# Tuning an antibody Fv against the sulfurtransferase TusA

The starting design is an antibody Fv that sits on TusA from Pseudomonadota, with CDR-H3 along a helix and CDR-L3 against the loop leading into it.

Target sequence: MEAKQTLDARGLNCPLPILRTKKSLISLQSGETLKVISTDPGSLKDMSSFCSQTGNELLSSQQQGKDFEFVIRKA

Starting design: VH: EVQLVESGGGLVQPGGSLRLSCAASGFSLSEGGIHWVRQAPGKGLEWVASIYLFNGSTSYADSVKGRFTISADTSKNTAYLQMNSLRAEDTAVYYCARNFFEVTPDDYILTGMDYWGQGTLVTVSS VL: DIQMTQSPSSLSASVGDRVTITCRASQSIDDELAWYQQKPGKAPKLLIYSASTLQSGVPSRFSGSRSGTDFTLTISSLQPEDFATYYCQQDFQRPYTFGQGTKVEIK

Modelled complex:
Amino acid sequence: MEAKQTLDARGLNCPLPILRTKKSLISLQSGETLKVISTDPGSLKDMSSFCSQTGNELLSSQQQGKDFEFVIRKA
Amino acid sequence: EVQLVESGGGLVQPGGSLRLSCAASGFSLSEGGIHWVRQAPGKGLEWVASIYLFNGSTSYADSVKGRFTISADTSKNTAYLQMNSLRAEDTAVYYCARNFFEVTPDDYILTGMDYWGQGTLVTVSS
Amino acid sequence: DIQMTQSPSSLSASVGDRVTITCRASQSIDDELAWYQQKPGKAPKLLIYSASTLQSGVPSRFSGSRSGTDFTLTISSLQPEDFATYYCQQDFQRPYTFGQGTKVEIK
């Protein structure tokens, strides 16, 4: 899925993937999308919770090996 | 007032076990992470392990992985370091410390370890 | 692992001197670097986090800066209470490594 911006958070550990995701979304306009790549296993739950709590839309959530890829649309 | 108090250190033979405790007051363990940092006599600081309670994330230095287990009990606001298969090179003062994180409107805050206990000595000797 | 190379290993300076301690990361760590002060027999004390943000209660004579992978702790006018060992630590990526330390002695 093509996104306006990609955040490479691989190798980063809790809580950095979520914090960096929030920061990246601040710089986007409503309707734009962010791709986040993480290797932190906690990211799956954390990203879902973050989107639910902030009103941003989690468009996709996929695991490919050790990588977790998320696509988020800014509200 | 934020405080961290370590306990459980002592003298133990190689191959032995100890459990360290880090009792926290003045903050919730879920507001940041709890970390163990050790310092061998006359040496520098070495990160050992971390736990973030909000999602249960744990991490370990390679030198202790498989031997040490970090955990926490939210009802007691206390973190623990279970140390098994101890070696002479594990001899150190063990500090517990916390960091803090928060999301702000423009950015985020992720502090370093802003509060530390006074340490507990672990001596591993025959 | 990310190595944090700290220099100098020790220094002596007079009260009032400007003191600079350098920490180099073996790879990019963005601004995820903290500085700590440790006095003998005491736990470390956080001075600076995020490379340049001063921790609450820390005197303004302490400052931090970054140029690429080089990080600097500066004490603008050294005071007698600044006798201590200083450590940098990266918290970008585990293991969260410390520098080897810099001992600052007051003449």

Numbering is sequential along each chain, and binder residues are marked heavy or light. Heavy F101, Y108 and L110 cover a hydrophobic patch of target P15, L16 and L19, while CDR-H2 surrounds target C14. Light D30 and E32 form salt bridges with target R20, and heavy D107 pairs with target K23.

All structures and binding outcomes here are computed rather than measured. Each round makes swaps in the best design so far, which I'll call the template.

## Round 1

Let's talk about heavy Y108W with light R94K. The pair is predicted to hurt binding badly.

In the template, heavy Y108 lies against target L19, R20 and K23, and light R94 hydrogen bonds to target N13. The variant has no reliable pose, so we can't tell whether the bulkier ring or the lost guanidinium is responsible.

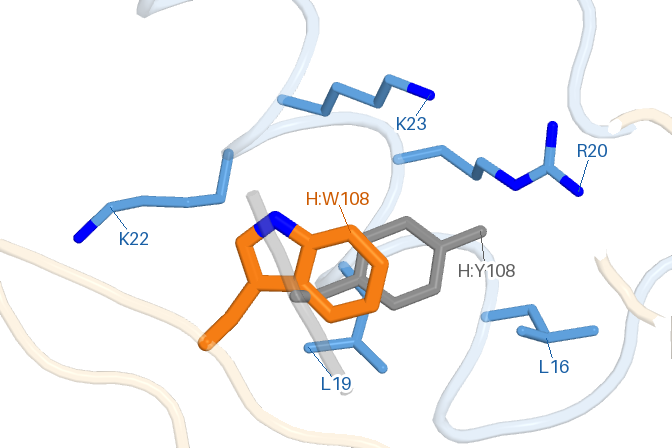
Heavy Y108W near target L19, R20 and K23, with the old side chain gray, the new one orange and target residues blue. Here and below, any dashes link polar atoms that lie close in one sampled model; the text goes by what most predictions agree on, which may be fewer bonds.

## Round 2

The sequence containing heavy V103T and L110P plus light E32R and R94N is predicted to bind more loosely.

The pose shifts. Heavy T103 loses target K22, heavy P110 keeps target L16 but loses L19, and light N94 gives up the hydrogen bonds to target N13. Light R32 finds no steady partner, plausibly because target R20 now repels it.

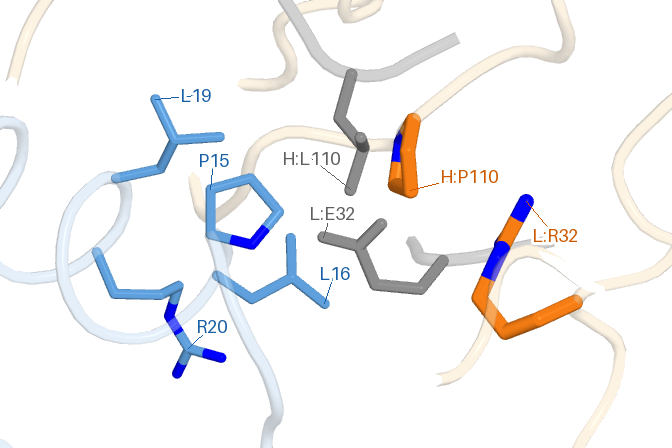
Heavy L110P and light E32R near target L16, L19 and R20.

## Round 3

The variant with heavy V103F and light F92L is expected to bind more strongly, and it becomes the template.

Heavy V103 reaches only target K22, whereas phenylalanine also meets I18, L19 and F50, a greasy surface well suited to a ring. Heavy F54 picks up target I18 too. Light 92 touches target L12 either way, so the heavy swap is the likelier cause, though it isn't tested alone.

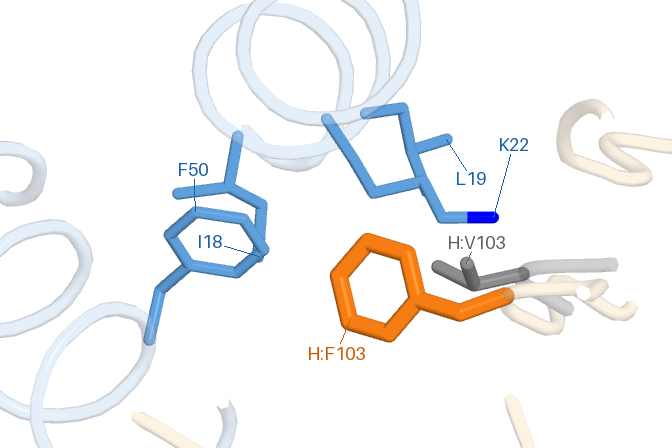
Heavy V103F with target I18, L19, K22 and F50.

## Round 4

Heavy Y52M and F54M against TusA: essentially no predicted effect, so the template stays.

The methionines keep most of the rings' contacts around target C14, P15, I18 and D46, although heavy S57 slips off C14. Flexible hydrophobic side chains can apparently stand in for aromatics here.

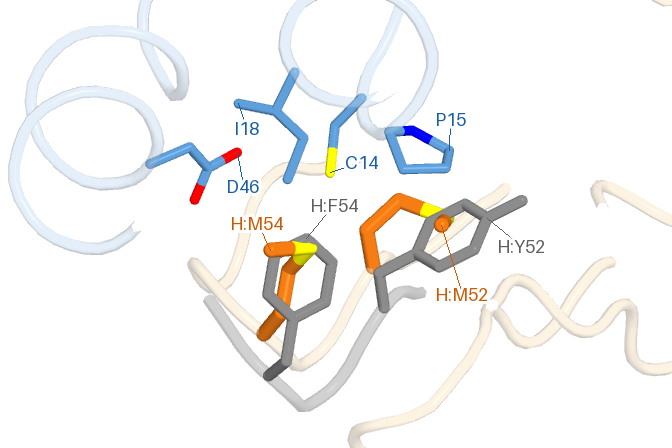
Heavy Y52M and F54M with target C14, P15, I18 and D46.

## Round 5

The heavy F103W and Y108L form grips the target far less tightly in the model.

No dependable pose emerges. Tryptophan may crowd the site by target I18 and F50, or leucine may cover too little of target L19, R20 and K23.

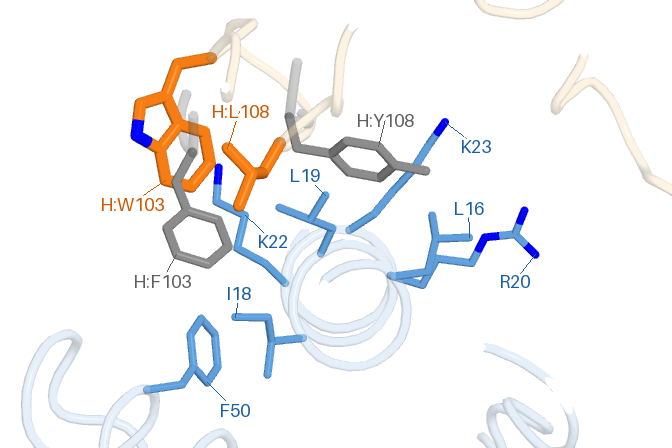
Heavy F103W and Y108L, overlaid on the template's pose near target I18, L19, K23 and F50.

## Round 6

Now take heavy Y108R with light R94Q. Predicted binding suffers greatly.

The binder shifts, and heavy R108 only grazes target K22, abandoning the tyrosine's contacts. A positive charge probably sits poorly beside target R20 and K23. Light Q94, meanwhile, trades hydrogen bonds with target N13 for contact with L16.

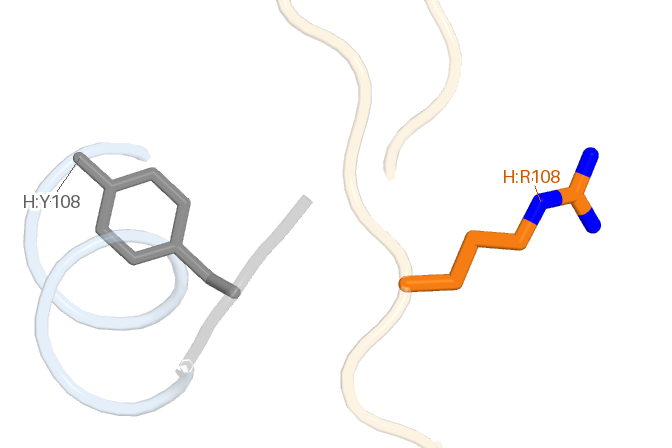
Heavy Y108R, with the template laid onto the variant's pose.

## Round 7

The sequence containing heavy Y108H and light D30N is computed to bind far more loosely.

Histidine offers target L19 a smaller, more polar ring, and asparagine removes a charge that pairs with target R20. Either could matter, but there is no trustworthy pose to check.

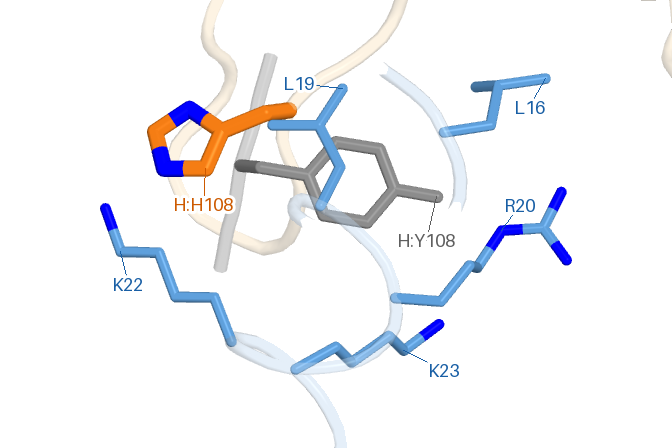
Heavy Y108H near target L19, R20 and K23.

## Round 8

The variant with heavy F103L, D107R and Y108F plus light Q93E is expected to bind much less strongly.

It can't be placed with confidence. Heavy D107R turns a salt bridge with target K23 into possible repulsion, while heavy 103 loses its ring and heavy 108 its hydroxyl. Light Q93 has little contact to lose, so I suspect the CDR-H3 swaps.

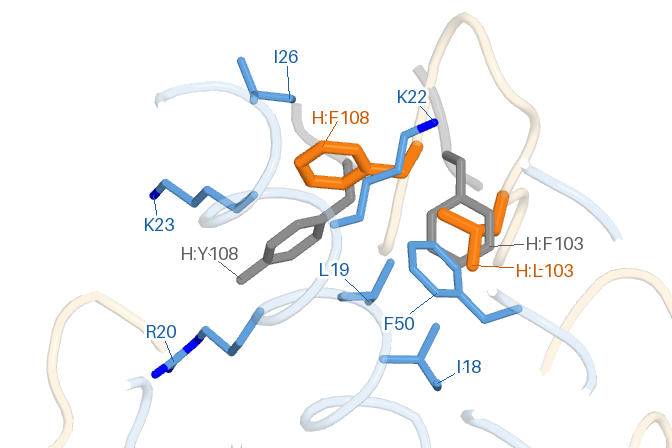
Heavy F103L and Y108F near target I18, L19, R20 and F50.

## Round 9

Heavy Y52T and T104L against TusA: predicted to be unfavorable.

Heavy T52 keeps target C14 but loses P15, and heavy F54 and S57 also lose contact with that loop. Heavy 104 keeps its backbone hydrogen bond to target K22. Since methionine is tolerated at heavy 52, threonine is probably just too short.

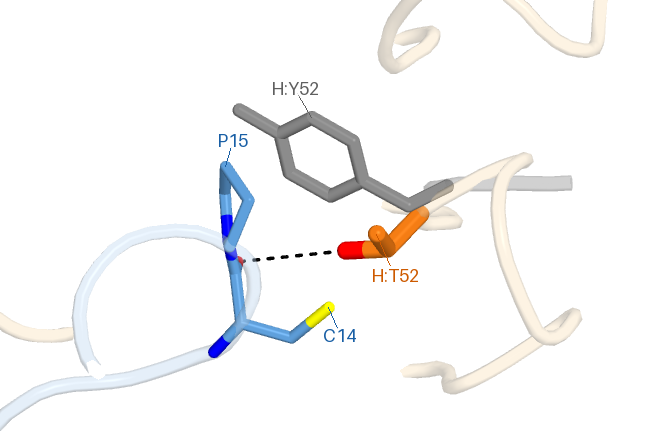
Heavy Y52T with target C14 and P15.

## Round 10

The form with heavy F101L, P105T and Y108Q plus light D30N has a far weaker predicted grip.

Two rings covering target L19 go at once, along with a charge facing target R20. Heavy P105 only brushes the target but may help shape its own loop. Without a credible pose, these remain guesses.

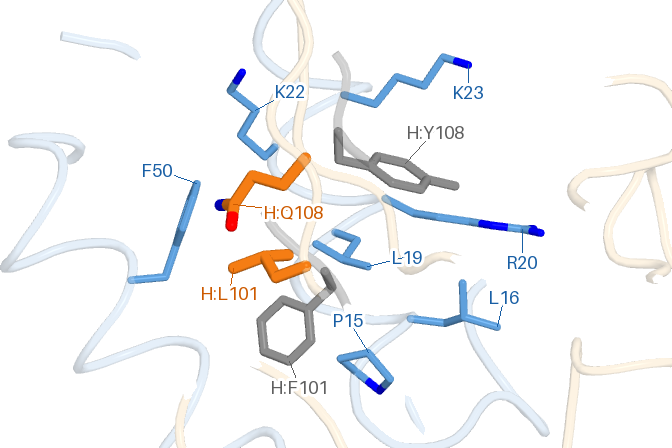
Heavy F101L and Y108Q, overlaid on the template's pose near target P15, L19 and R20.

## Round 11

Let's talk about heavy D107G and L110F with light Q93R and Y96E. Together they help predicted binding, and all four enter the template.

Heavy F110 meets the same target P15, L16 and L19 as leucine, perhaps filling the space better. Light R93 goes well beyond the glutamine's faint contacts, resting on target L12, hydrogen bonding to the target R10 backbone and using its own backbone to bond to target N13. Light E96 only skims N13.

Heavy Y52 gains a hydrogen bond to the target C14 backbone. Heavy G107 gives up the salt bridge to target K23, which seems dispensable in this combination.

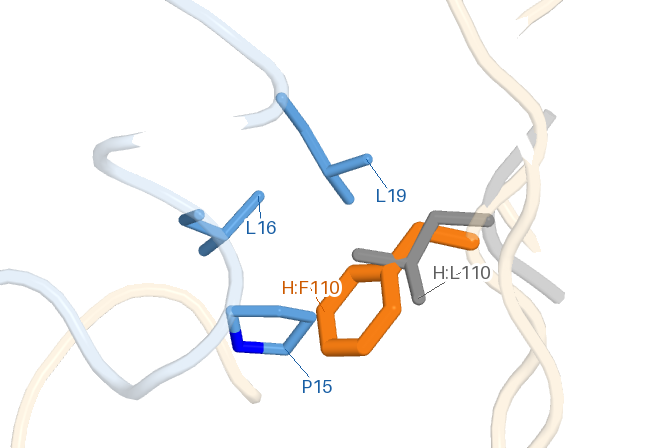
Heavy L110F with target P15, L16 and L19.

## Round 12

The sequence containing heavy N55P and F101D plus light D30E and R93L is predicted to bind much more loosely.

No clear pose is available to explain why. Proline can't replace the hydrogen bond from heavy N55 to target D46, and leucine can't replace the one from light R93 to target R10. Heavy D101 would also put a charge against hydrophobic target P15 and L19.

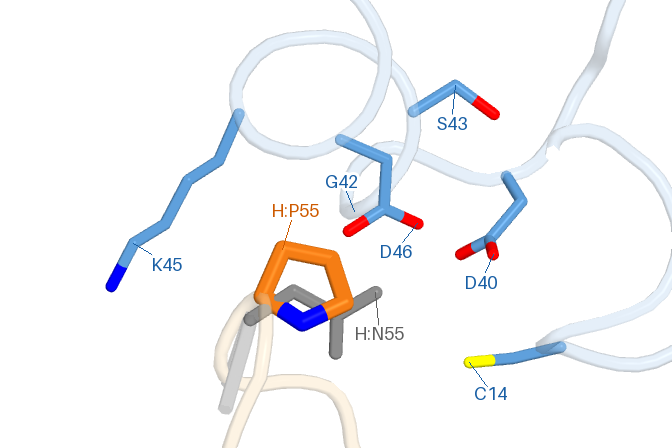
Heavy N55P, overlaid on the template's pose near target G42, K45 and D46.

## Round 13

The variant with heavy S57R and light D91R is expected to bind more strongly, and it becomes the template.

Heavy S57 hydrogen bonds to target D40. Arginine, longer and positively charged, forms salt bridges with both target D40 and D46 and bonds to the G42 backbone. Light 91 keeps its backbone bond to target N13, and light E96 now hydrogen bonds there too. The salt bridges are an appealing explanation, but either swap may contribute.

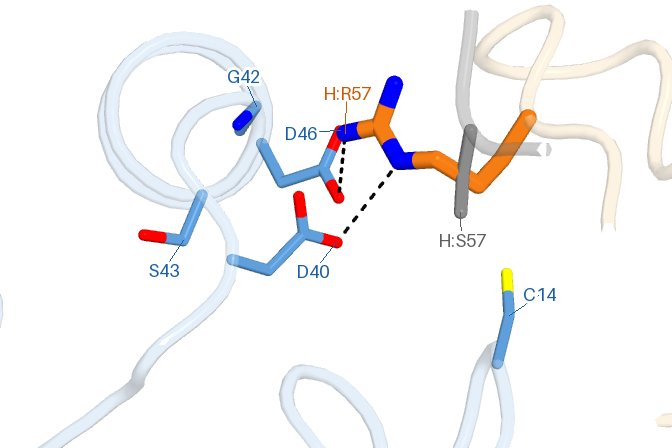
Heavy S57R with target C14, D40, G42 and D46.

## Round 14

The heavy F103L and light E32T form is modelled as gripping far less tightly.

Its pose is uncertain. Leucine may underfill the site by target I18 and F50, and threonine cannot keep the glutamate's salt bridge to target R20.

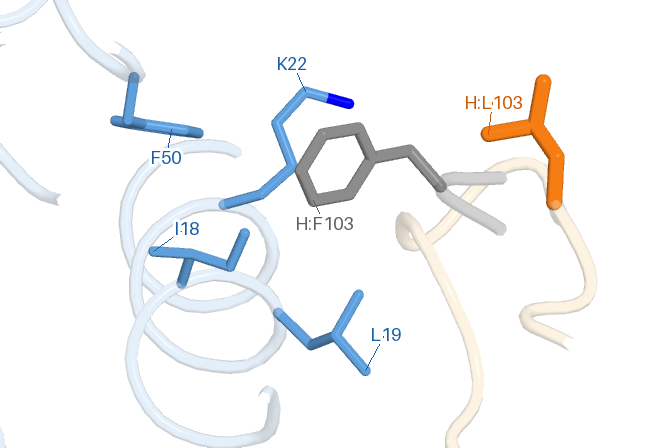
Heavy F103L, overlaid on the template's pose near target I18, L19, K22 and F50.

## Round 15

Consider heavy F101H and Y108W with light R91Q and L92D. Predicted binding drops sharply.

The variant has no convincing pose. Polar groups replace hydrophobic ones facing target P15, L19 and L12, and tryptophan may disrupt the hydrogen bond that heavy Y108 now makes to target R20.

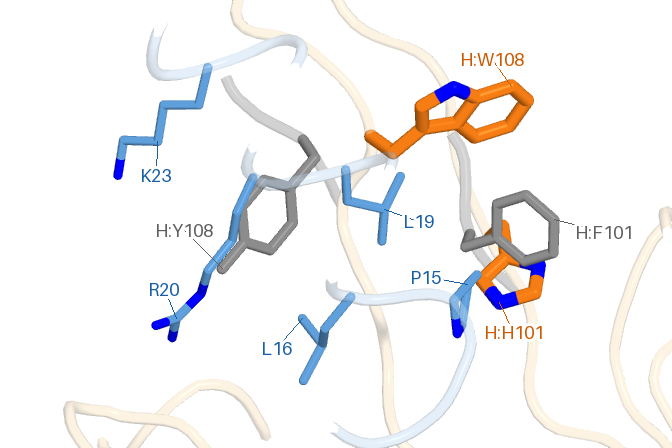
Heavy F101H and Y108W, overlaid on the template's pose near target P15, L19 and R20.

## Round 16

The sequence containing heavy Y52F and F103L plus light D30E and E32Y is predicted to bind far more loosely.

Heavy F52 lacks the hydroxyl for bonding to the target C14 backbone, and heavy L103 falls short of target I18 and F50. Light E30 keeps its salt bridge to target R20, but light Y32 replaces its own with a hydrogen bond and packing. Heavy Y108 also loses its bond to R20. These losses probably add up.

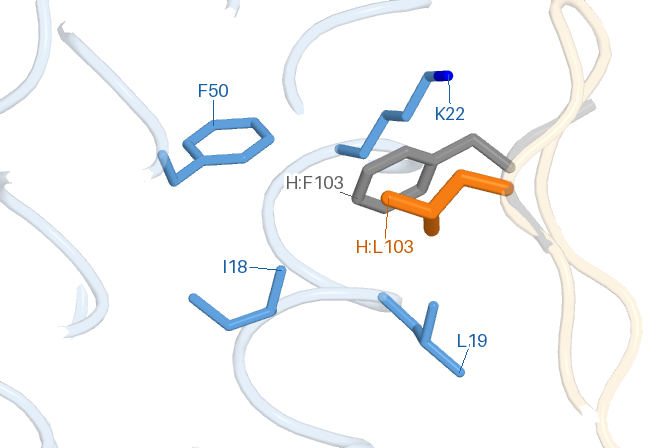
Heavy F103L with target I18, L19, K22 and F50.

## The best design and what TusA wants

The round 13 template is the best overall, with far better predicted binding than the start. It carries heavy S57R, V103F, D107G and L110F, plus light D91R, F92L, Q93R and Y96E.

Final design: VH: EVQLVESGGGLVQPGGSLRLSCAASGFSLSEGGIHWVRQAPGKGLEWVASIYLFNGRTSYADSVKGRFTISADTSKNTAYLQMNSLRAEDTAVYYCARNFFEFTPDGYIFTGMDYWGQGTLVTVSS VL: DIQMTQSPSSLSASVGDRVTITCRASQSIDDELAWYQQKPGKAPKLLIYSASTLQSGVPSRFSGSRSGTDFTLTISSLQPEDFATYYCQQRLRRPETFGQGTKVEIK

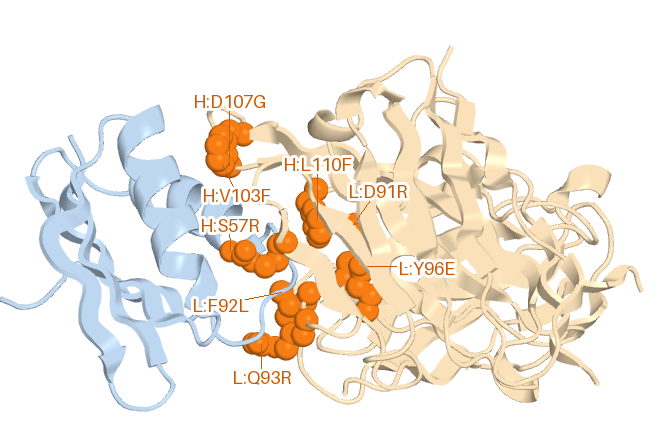
The final complex, with the target pale blue, the binder pale orange and the changed side chains as orange spheres.

No swap is tested alone, so preferences at single positions are inferences. The predictions favor aromatic cover over target P15, L16, I18, L19 and F50, with phenylalanine at heavy 101, 103 and 110 and tyrosine at heavy 108. Heavy 52 appears to need enough length to reach target P15.

Around that core, they favor complementary charges: acids at light 30 and 32 for target R20, and arginine at heavy 57 for target D40 and D46. CDR-L3 supplies hydrogen bonds along target R10 to N13, many involving backbone atoms.

The predictions argue against replacing heavy Y108 or F101, since every variant that does so fares far worse. They also disfavor exchanging heavy F103 for leucine or tryptophan, and removing either acid beside target R20.